The surface this antibody Fv covers is a patch where a helix runs beside a strand and its adjoining loop, presenting two neighbouring phenylalanines bordered by polar and charged side chains. It belongs to a DUF4258 domain-containing protein from Campylobacterota.

The target reads: MREAVYIGNIEWRQHALERMLQRGISRNEVKLAIQNGEILERYESDIPFPGALFFHFFTKTIHVVASFDEEEKRIYIITAYIPNNEYFDDDLKTRRRDEN

The starting binder reads: VH: EVQLVESGPALVKPTQTLTLTCSFSGFSLSTSRYGVSWIRQPPGKALEWLALINSKGGNIYITYSSSLKTRLTISKDTSKSQVVLTMTNMDPVDTATYYCARMYANEQTSIVWYDLWGRGTLVTVSS VL: QPVLTQPPSASGTPGQRVTISCSGSSSFNDENYMSWYQQVPGTAPKLLIYGNSQRPSGVPDRFSGSKSATSASLAISGLQSEDEADYYCAALDYSGSVSYVFGGGTKLTVL

A model of the two together, with the target as the first chain:
Amino acid sequence: MREAVYIGNIEWRQHALERMLQRGISRNEVKLAIQNGEILERYESDIPFPGALFFHFFTKTIHVVASFDEEEKRIYIITAYIPNNEYFDDDLKTRRRDEN
Amino acid sequence: EVQLVESGPALVKPTQTLTLTCSFSGFSLSTSRYGVSWIRQPPGKALEWLALINSKGGNIYITYSSSLKTRLTISKDTSKSQVVLTMTNMDPVDTATYYCARMYANEQTSIVWYDLWGRGTLVTVSS
Amino acid sequence: QPVLTQPPSASGTPGQRVTISCSGSSSFNDENYMSWYQQVPGTAPKLLIYGNSQRPSGVPDRFSGSKSATSASLAISGLQSEDEADYYCAALDYSGSVSYVFGGGTKLTVL
Repeated sequence: MREAVYIGNIEWRQHALERMLQRGISRNEVKLAIQNGEILERYESDIPFPGALFFHFFTKTIHVVASFDEEEKRIYIITAYIPNNEYFDDDLKTRRRDEN
Repeated sequence: EVQLVESGPALVKPTQTLTLTCSFSGFSLSTSRYGVSWIRQPPGKALEWLALINSKGGNIYITYSSSLKTRLTISKDTSKSQVVLTMTNMDPVDTATYYCARMYANEQTSIVWYDLWGRGTLVTVSS
Repeated sequence: QPVLTQPPSASGTPGQRVTISCSGSSSFNDENYMSWYQQVPGTAPKLLIYGNSQRPSGVPDRFSGSKSATSASLAISGLQSEDEADYYCAALDYSGSVSYVFGGGTKLTVL
């Protein structure tokens, strides 16, 4: 998933690129998050491919959800966003508990 | 007053470890807006970025130059408003003026820059 | 291969316009932002341009920056003797782990 092979083989779906543009998230930042970021969650049962949630901070906090086609050695960018406290705790890594 | 001041030895022998301190005032490293970096410049040569330390959400984050990362350690002491750089196994080619500088980052953009620099401190590495 | 390449020198006469180029390696694209720093000999660098073309407060408007794809340019109009200095472009380099990189610098001589 972090190997140079996967990073060199990223599928940038138009819908994901549109959301990244709206949110001010660059392709460079998405690549950096997959390559160097912390894996917060693994979605090993996702269909058609398993995925993960990545966290990265250099100067801006980014979450990236990507899936991995092991046969084609390809990474699909599902979404990328700047997390906030609506859904995450102050560390921007841990999901907030549901309403009490 | 907003400032940064470098301190440390002027002379270091080859193989020794260099320790430099950046004392800053007038701003805080508790927000993600500001970070502190070390940047060096050998006499008559180009600027070379070494390391960054910054914070987000109560966590400390550190980034090193990839070519020097095995020799570098950066840390901060928030109680003293100081950032410390340690560089191991010094060599004559490491002779340079060492600057600490404040990085500004807008969290809404991918743009960063160094808006405040210390005066620098010359470190000579010689037998 | 340097990440950012600048000519080692440039010159002009007072009142003229001078440009200093900065070329990024193949890893640079339209998502990279360029900064420019001025360093008068014996002093620390000073920020002139950030975000390709933005001037911080206190920098005269005769300094301007532009960028396309992998290349950037600093222009100095109305050249003055105090503009004699070294000029550095700088940017984030995302190849591998992220780092901030400076160009090799351009020594500007005012004739």

Every structure and outcome here is computed from a model of the interface, and none is measured. Numbering runs sequentially along each chain, without an antibody scheme. Binder residues carry VH or VL, and unlabelled residues are the target's. Each mutant is made from the template, the best design so far.

At the outset, VH lies against Phe57 and Thr59, both chains gather around Phe58, and VL Asp30 and VL Glu31 form salt bridges with Arg27.

How should we rank a mutant with serine in place of VH Lys56, aspartate of VL Glu31, proline of VL Asn32 and methionine of VL Leu92? Far below the template, by prediction. No reliable pose emerges. The shorter aspartate or the rigid proline may disturb the loop that holds Arg27 and Asn28.

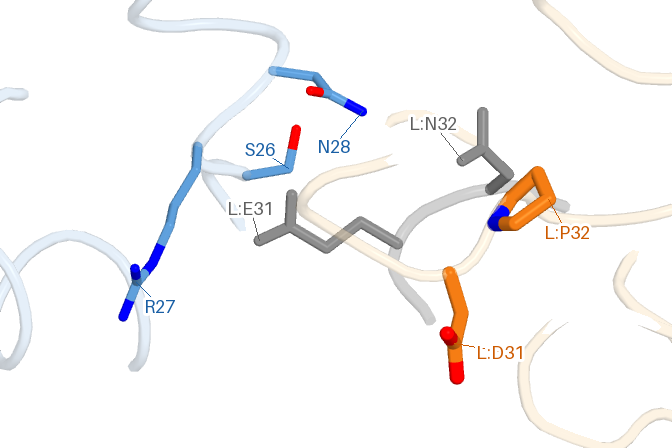
Aspartate in place of VL Glu31 and proline of VL Asn32, old side chains gray and new orange, with target Ser26, Arg27 and Asn28 in blue. Each close-up shows one of several predicted models, with close polar atoms joined by dashes; some don't hold up in repeat predictions, and the text doesn't count them.

Does valine in place of VL Leu92 leave binding unchanged? No, predicted binding goes up, and this becomes the template. Both side chains rest against Phe58 from CDR-L3, while VL Asn29 gains a hydrogen bond to Asn28. The smaller hydrophobic residue may let VL settle more comfortably.

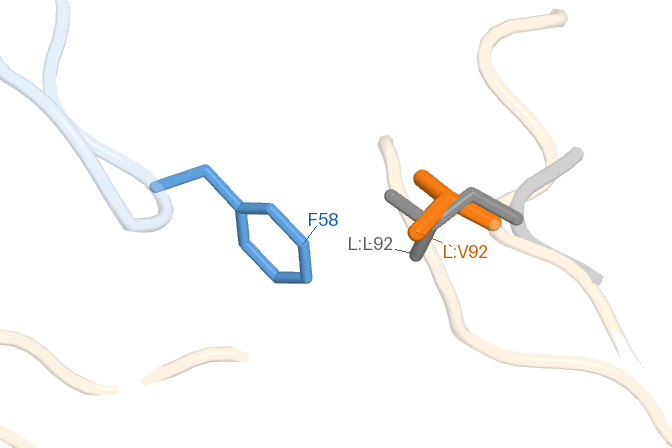
Valine in place of VL Leu92, beside Phe58.

With lysine in place of VH Asn54, proline of VH Gly58, threonine of VH Gln108 and tyrosine of VH Trp113, does the binder attach better? Yes, in the model it does, and all four are kept. In CDR-H2, the lysine trades a hydrogen bond to the Phe58 backbone for packing against that residue. The proline reaches Asp90 and Asp91, and VH Asn59 bonds to the Asp91 backbone. Proline may steady this loop, though its share cannot be separated. The two CDR-H3 substitutions make little or no contact.

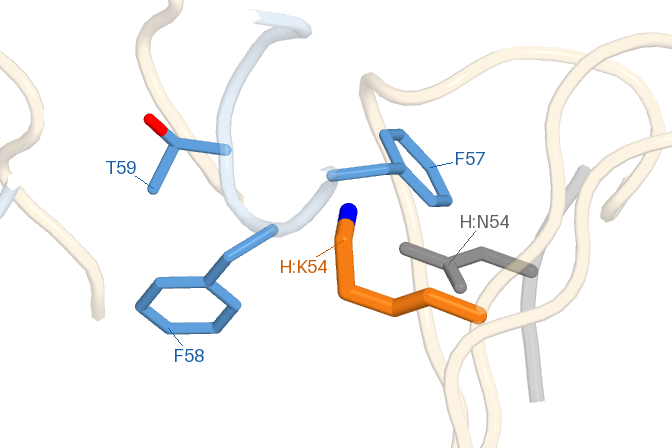
Lysine in place of VH Asn54, with Phe57, Phe58 and Thr59.

If built, would a mutant with arginine in place of VH Lys54, aspartate of VH Asn106, proline of VH Thr108 and asparagine of VL Ser95 beat the template? Probably not; it is predicted to fall short. Arginine bonds to the Phe58 backbone but stops packing against that residue, and VH Pro58 leaves Asp90 and Asp91, suggesting a less well seated CDR-H2.

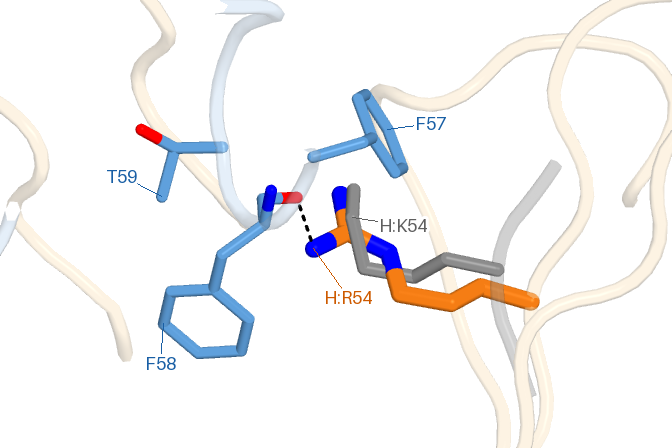
Arginine in place of VH Lys54, with Phe57, Phe58 and Thr59.

Will tryptophan in place of VH Tyr61, glycine of VL Ser95, aspartate of VL Gly96 and asparagine of VL Ser97 let the binder engage more strongly? No, far less strongly, as modelled. Tryptophan keeps the packing along His56, Phe57 and Phe58 but loses tyrosine's hydrogen bond to Asn36. The backbone bond from VL Gly96 to Gln35 also goes, so a looser hold on the helix may be responsible.

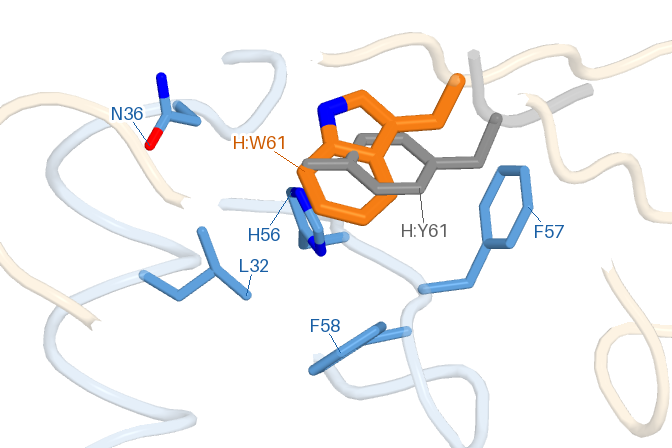
Tryptophan in place of VH Tyr61, with Asn36, His56, Phe57 and Phe58.

Does binding go down with aspartate in place of VH Ser32, phenylalanine of VH Ile60, asparagine of VL Ser95 and glycine of VL Ser97? Yes, it is predicted to drop. Aspartate still meets Phe57 from CDR-H1, and the other sites are peripheral. The cost may be indirect, since VH Leu52 leaves Phe58, VH Lys54 leaves Phe57 and VH Pro58 leaves Asp90.

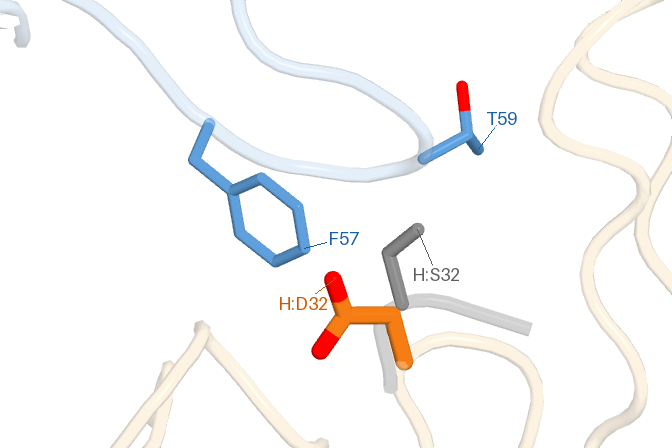
Aspartate in place of VH Ser32, near Phe57 and Thr59.

Where does a mutant rank with glutamine in place of VH Lys56, histidine of VH Tyr61, leucine of VH Val112 and tryptophan of VL Tyr94? Its computed binding is below the template's. Glutamine adds a hydrogen bond to Thr61 and tryptophan reaches Glu29, but histidine exchanges the Asn36 bond for one to the Phe57 backbone. VH Leu52, VH Lys54 and VH Met103 all lose Phe58, which may outweigh the additions.

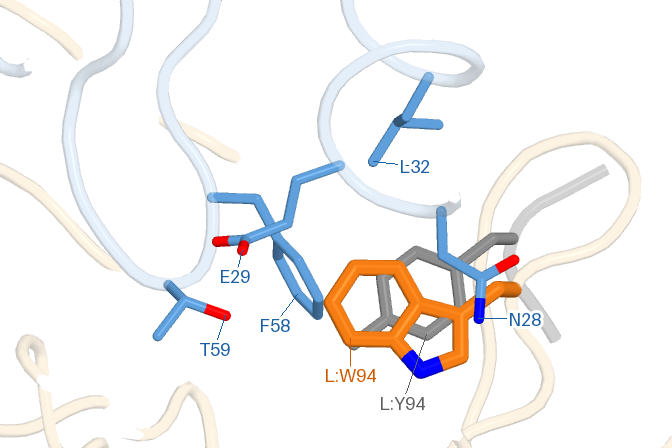
Tryptophan in place of VL Tyr94, with Asn28, Glu29, Leu32 and Phe58.

Is binding unchanged by alanine in place of each of VH Pro58, VH Asn106 and VL Ser95, with aspartate in place of VL Glu31? No, predicted binding falls sharply. The proline's contacts with Asp90 and Asp91 disappear. Aspartate keeps the Arg27 salt bridge but, one carbon shorter than glutamate, misses Asn28. Both edges of the interface appear to loosen.

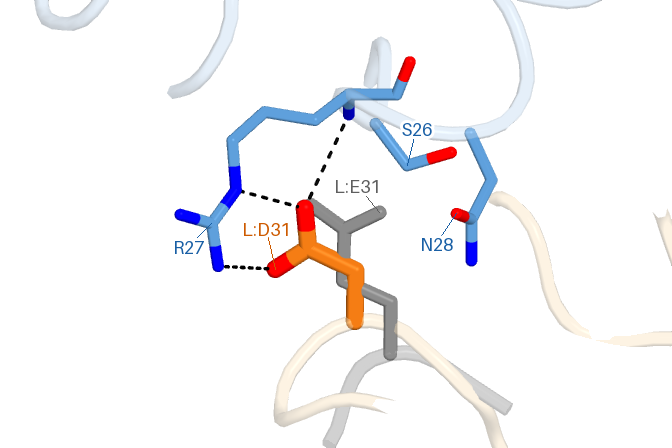
Aspartate in place of VL Glu31, with Ser26, Arg27 and Asn28.

Does the binder attach better with proline in place of VH Ser55, histidine of VH Tyr61, isoleucine of VL Asn29 and lysine of VL Tyr94? No, it is expected to attach far less well. There is no trustworthy pose to inspect, but two tyrosines that contact Phe58 are replaced together, along with a hydrogen-bond partner of Asn28.

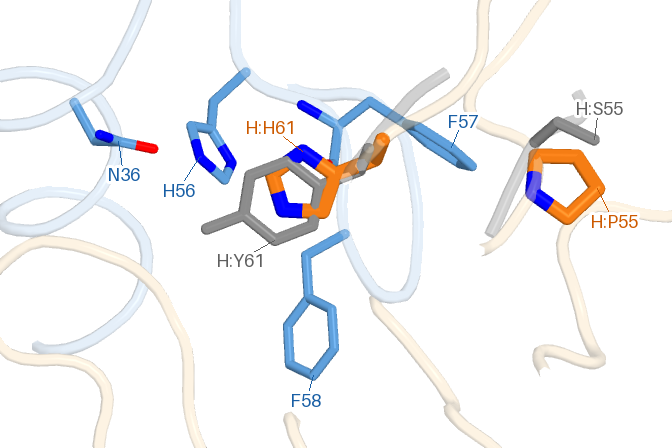
Histidine in place of VH Tyr61 and proline of VH Ser55, laid onto the template's pose near Asn36, His56, Phe57 and Phe58.

Would a binder built with aspartate in place of VH Asn106 beat the template? Probably not; they are predicted to be about even, and the template stays. Either residue only grazes Thr59 from CDR-H3, which may be why the added charge matters so little.

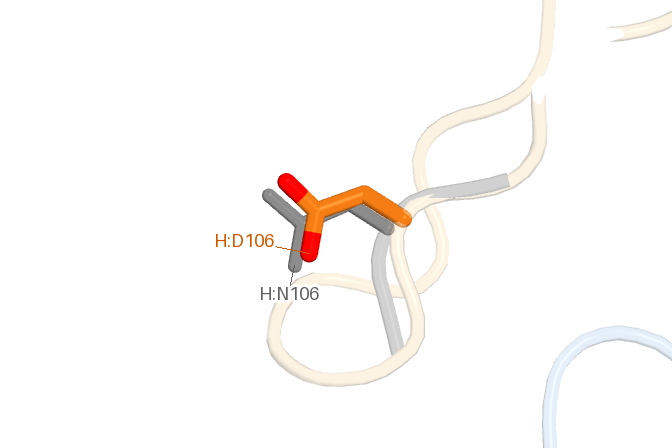
Aspartate in place of VH Asn106, with no target residue near enough to draw.

Will leucine in place of VH Ser32, arginine of VH Pro58, serine of VH Tyr61 and threonine of VL Tyr94 strengthen engagement? No, modelled engagement is far weaker. Leucine extends to Thr59 and Lys60, but arginine gives up Asp90 and Asp91. Neither small replacement for tyrosine reaches Phe58, suggesting that a hydroxyl is no substitute for the ring.

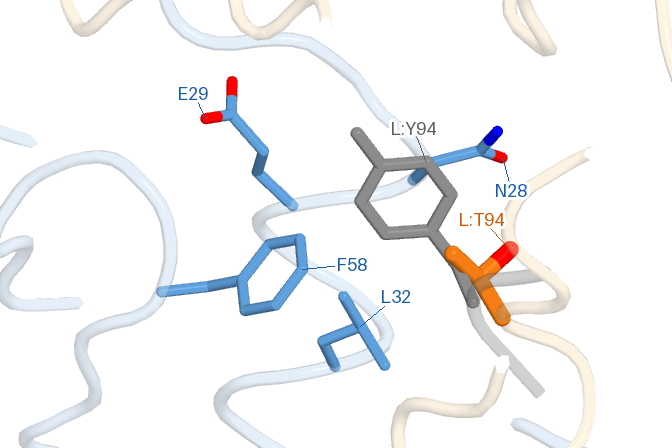
Threonine in place of VL Tyr94, with Asn28, Glu29, Leu32 and Phe58.

Does binding fall with phenylalanine in place of VH Val112, valine of VL Tyr94, asparagine of VL Gly96 and glutamate of VL Val98? Yes, the predicted fall is large. The binder cannot be placed with confidence. VL Val98 ordinarily lies against Leu32 and Phe58, where burying a carboxylate would plausibly be costly.

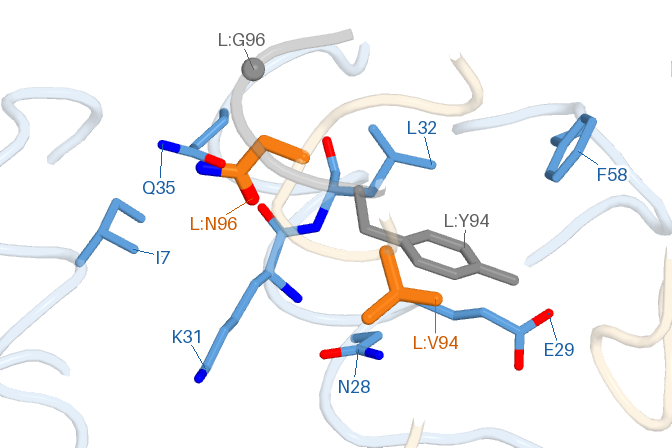
Valine in place of VL Tyr94 and asparagine of VL Gly96, laid onto the template's pose near Asn28, Leu32, Gln35 and Phe58.

How does a mutant compare with the template when it has phenylalanine in place of both VH Leu52 and VL Tyr94, aspartate in place of VH Asn106 and arginine of VH Ser110? It is predicted to rank far below. In CDR-H3, the serine hydrogen-bonds to Glu29, Thr59 and Lys60. Arginine instead bonds to the Gly24 backbone and brings its positive charge near Lys60, a likely penalty. VH Tyr61 also loses its Asn36 bond.

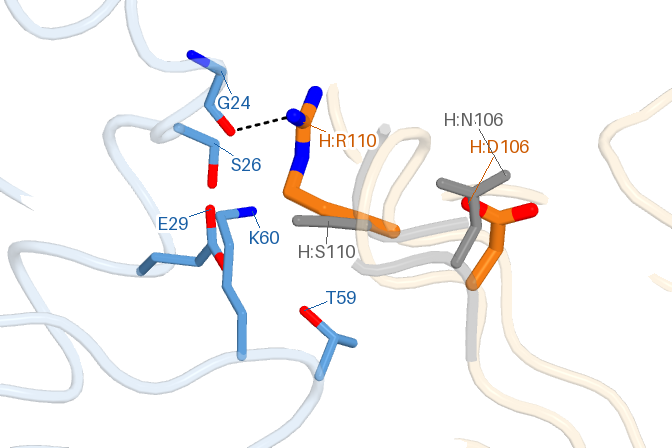
Arginine in place of VH Ser110 and aspartate of VH Asn106, with Gly24, Glu29, Thr59 and Lys60.

Do isoleucine in place of VH Leu52, aspartate of VH Asn59, arginine of VH Tyr61 and tryptophan of VL Tyr94 leave binding as it is? No, computed binding drops steeply. The binder adopts a different pose, with aspartate pairing with Arg19 and Arg23, arginine against Tyr87 and tryptophan against His15. These new contacts apparently fail to replace the packing around Phe57 and Phe58.

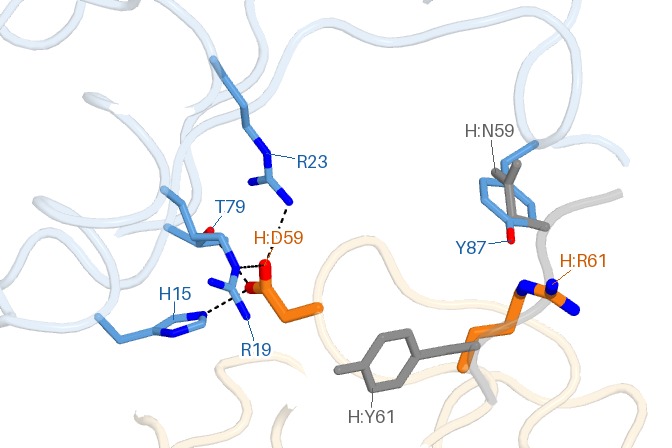
Aspartate in place of VH Asn59 and arginine of VH Tyr61, with the old binder laid onto the new pose near His15, Arg19, Arg23 and Tyr87.

Is attachment better with isoleucine in place of VH Val36, threonine of VH Ile60, asparagine of VL Gln54 and tyrosine of VL Ser95? Yes, it is predicted to improve, and all four enter the template. The tyrosine lies against Gln35, which serine only brushes, while the other three make no lasting contact. VH Lys54 gains a bond to the Phe58 backbone, and VH Tyr61 adds packing against Asn36. Broader coverage of the helix is a plausible reason, although no substitution is isolated.

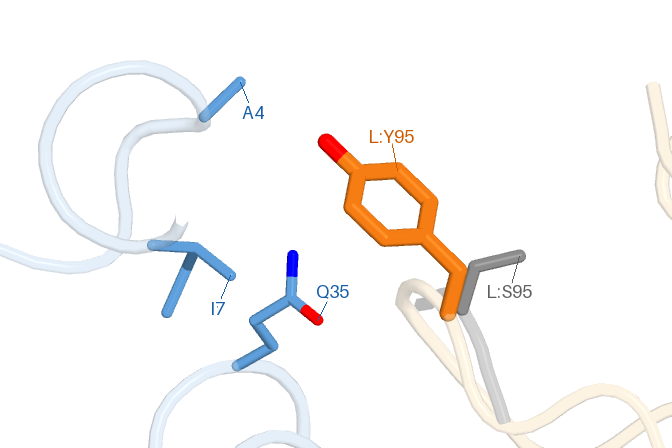
Tyrosine in place of VL Ser95, with Ala4, Ile7 and Gln35.

Suppose we build aspartate in place of VH Ser32, asparagine of VH Leu52, serine of VH Asn59 and glycine of VH Tyr61: would that beat the template? Probably not; it falls short in the model. The pose shifts, aspartate loses Phe57 and asparagine loses Phe58. Glycine surrenders nearly all the tyrosine's contacts, and new packing between VH Trp49 and Phe58 seems insufficient compensation.

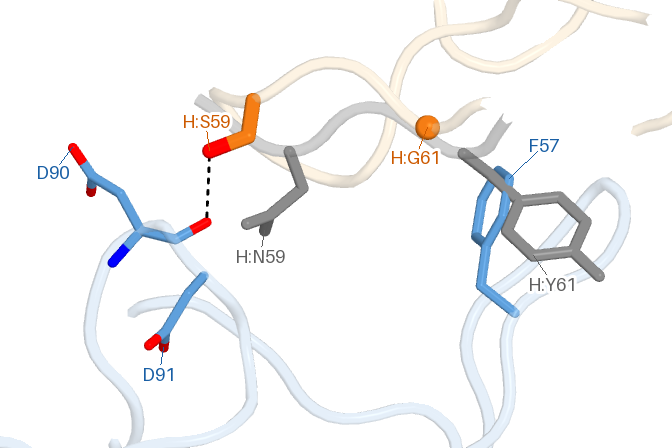
Glycine in place of VH Tyr61 and serine of VH Asn59, with the old binder laid onto the new pose near Phe57, Asp90 and Asp91.

Will the binder engage more strongly with arginine in place of VH Lys56, glutamine of VH Asn106, aspartate of VH Ser110 and threonine of VL Val98? No, far less strongly, by prediction. Without a dependable pose, we can only infer that aspartate may repel Glu29, and that threonine's hydroxyl may sit poorly against Leu32 and Phe58.

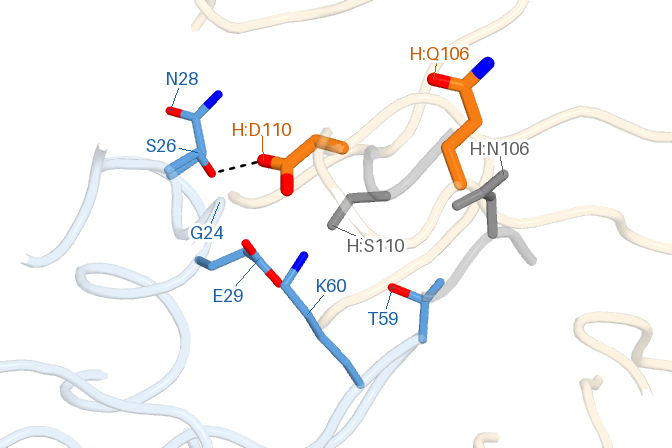
Aspartate in place of VH Ser110 and glutamine of VH Asn106, with Glu29, Thr59 and Lys60.

Does binding decline with isoleucine in place of VH Lys54, valine of VH Pro58, serine of VH Glu107 and aspartate of VL Glu31? Yes, a decline is predicted. Serine preserves the bond to Lys60, which comes from the binder's backbone. But isoleucine loses Phe57 and the Phe58 backbone bond, and valine loses Asp90. Aspartate keeps its salt bridge while losing the backbone bonds to Arg27 and Asn28, suggesting that reach matters alongside charge.

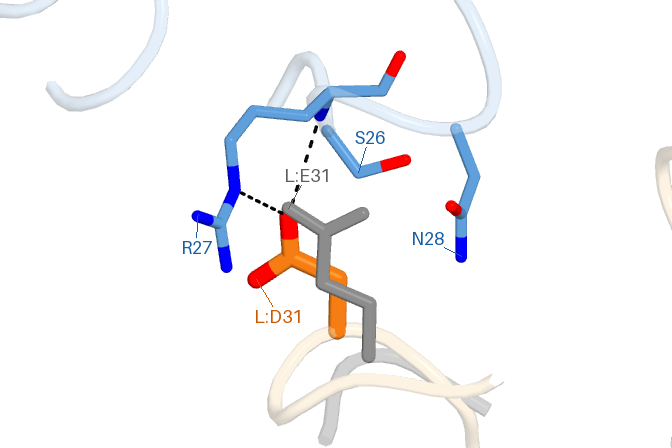
Aspartate in place of VL Glu31, beside Ser26, Arg27 and Asn28.

The best design overall is therefore the template that gains VL Tyr95: VH: EVQLVESGPALVKPTQTLTLTCSFSGFSLSTSRYGISWIRQPPGKALEWLALIKSKGPNTYITYSSSLKTRLTISKDTSKSQVVLTMTNMDPVDTATYYCARMYANETTSIVYYDLWGRGTLVTVSS VL: QPVLTQPPSASGTPGQRVTISCSGSSSFNDENYMSWYQQVPGTAPKLLIYGNSNRPSGVPDRFSGSKSATSASLAISGLQSEDEADYYCAAVDYYGSVSYVFGGGTKLTVL

It carries VH Ile36, VH Lys54, VH Pro58, VH Thr60, VH Thr108, VH Tyr113, VL Asn54, VL Val92 and VL Tyr95. Its interface is confidently modelled, and its predicted binding is far better than the starting binder's.

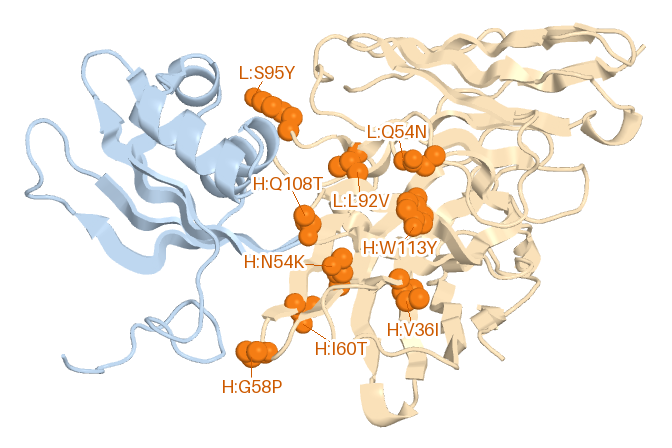
The whole final complex, target pale blue and binder pale orange, with side chains that differ from the start as orange spheres.

What, then, does this target want? The predictions favor aromatic and compact hydrophobic side chains around Phe57, Phe58 and Leu32, supplied by VH Tyr61, VL Tyr94, VH Leu52, VL Val92 and VL Val98, with the long chain of VH Lys54 alongside. At the rim, they favor glutamate's reach at VL 31 for Arg27 and Asn28, and a small neutral hydroxyl at VH 110 between Glu29 and Lys60. Proline at VH 58 and tyrosine at VL 95 extend the footprint to Asp90, Asp91 and Gln35.

Most of these preferences are inferred from grouped substitutions. With that caution, the predictions favor designs that avoid replacing either central tyrosine, shortening VL Glu31, charging VH 110, making VL 98 polar, or trading packing around Phe58 for new polar contacts.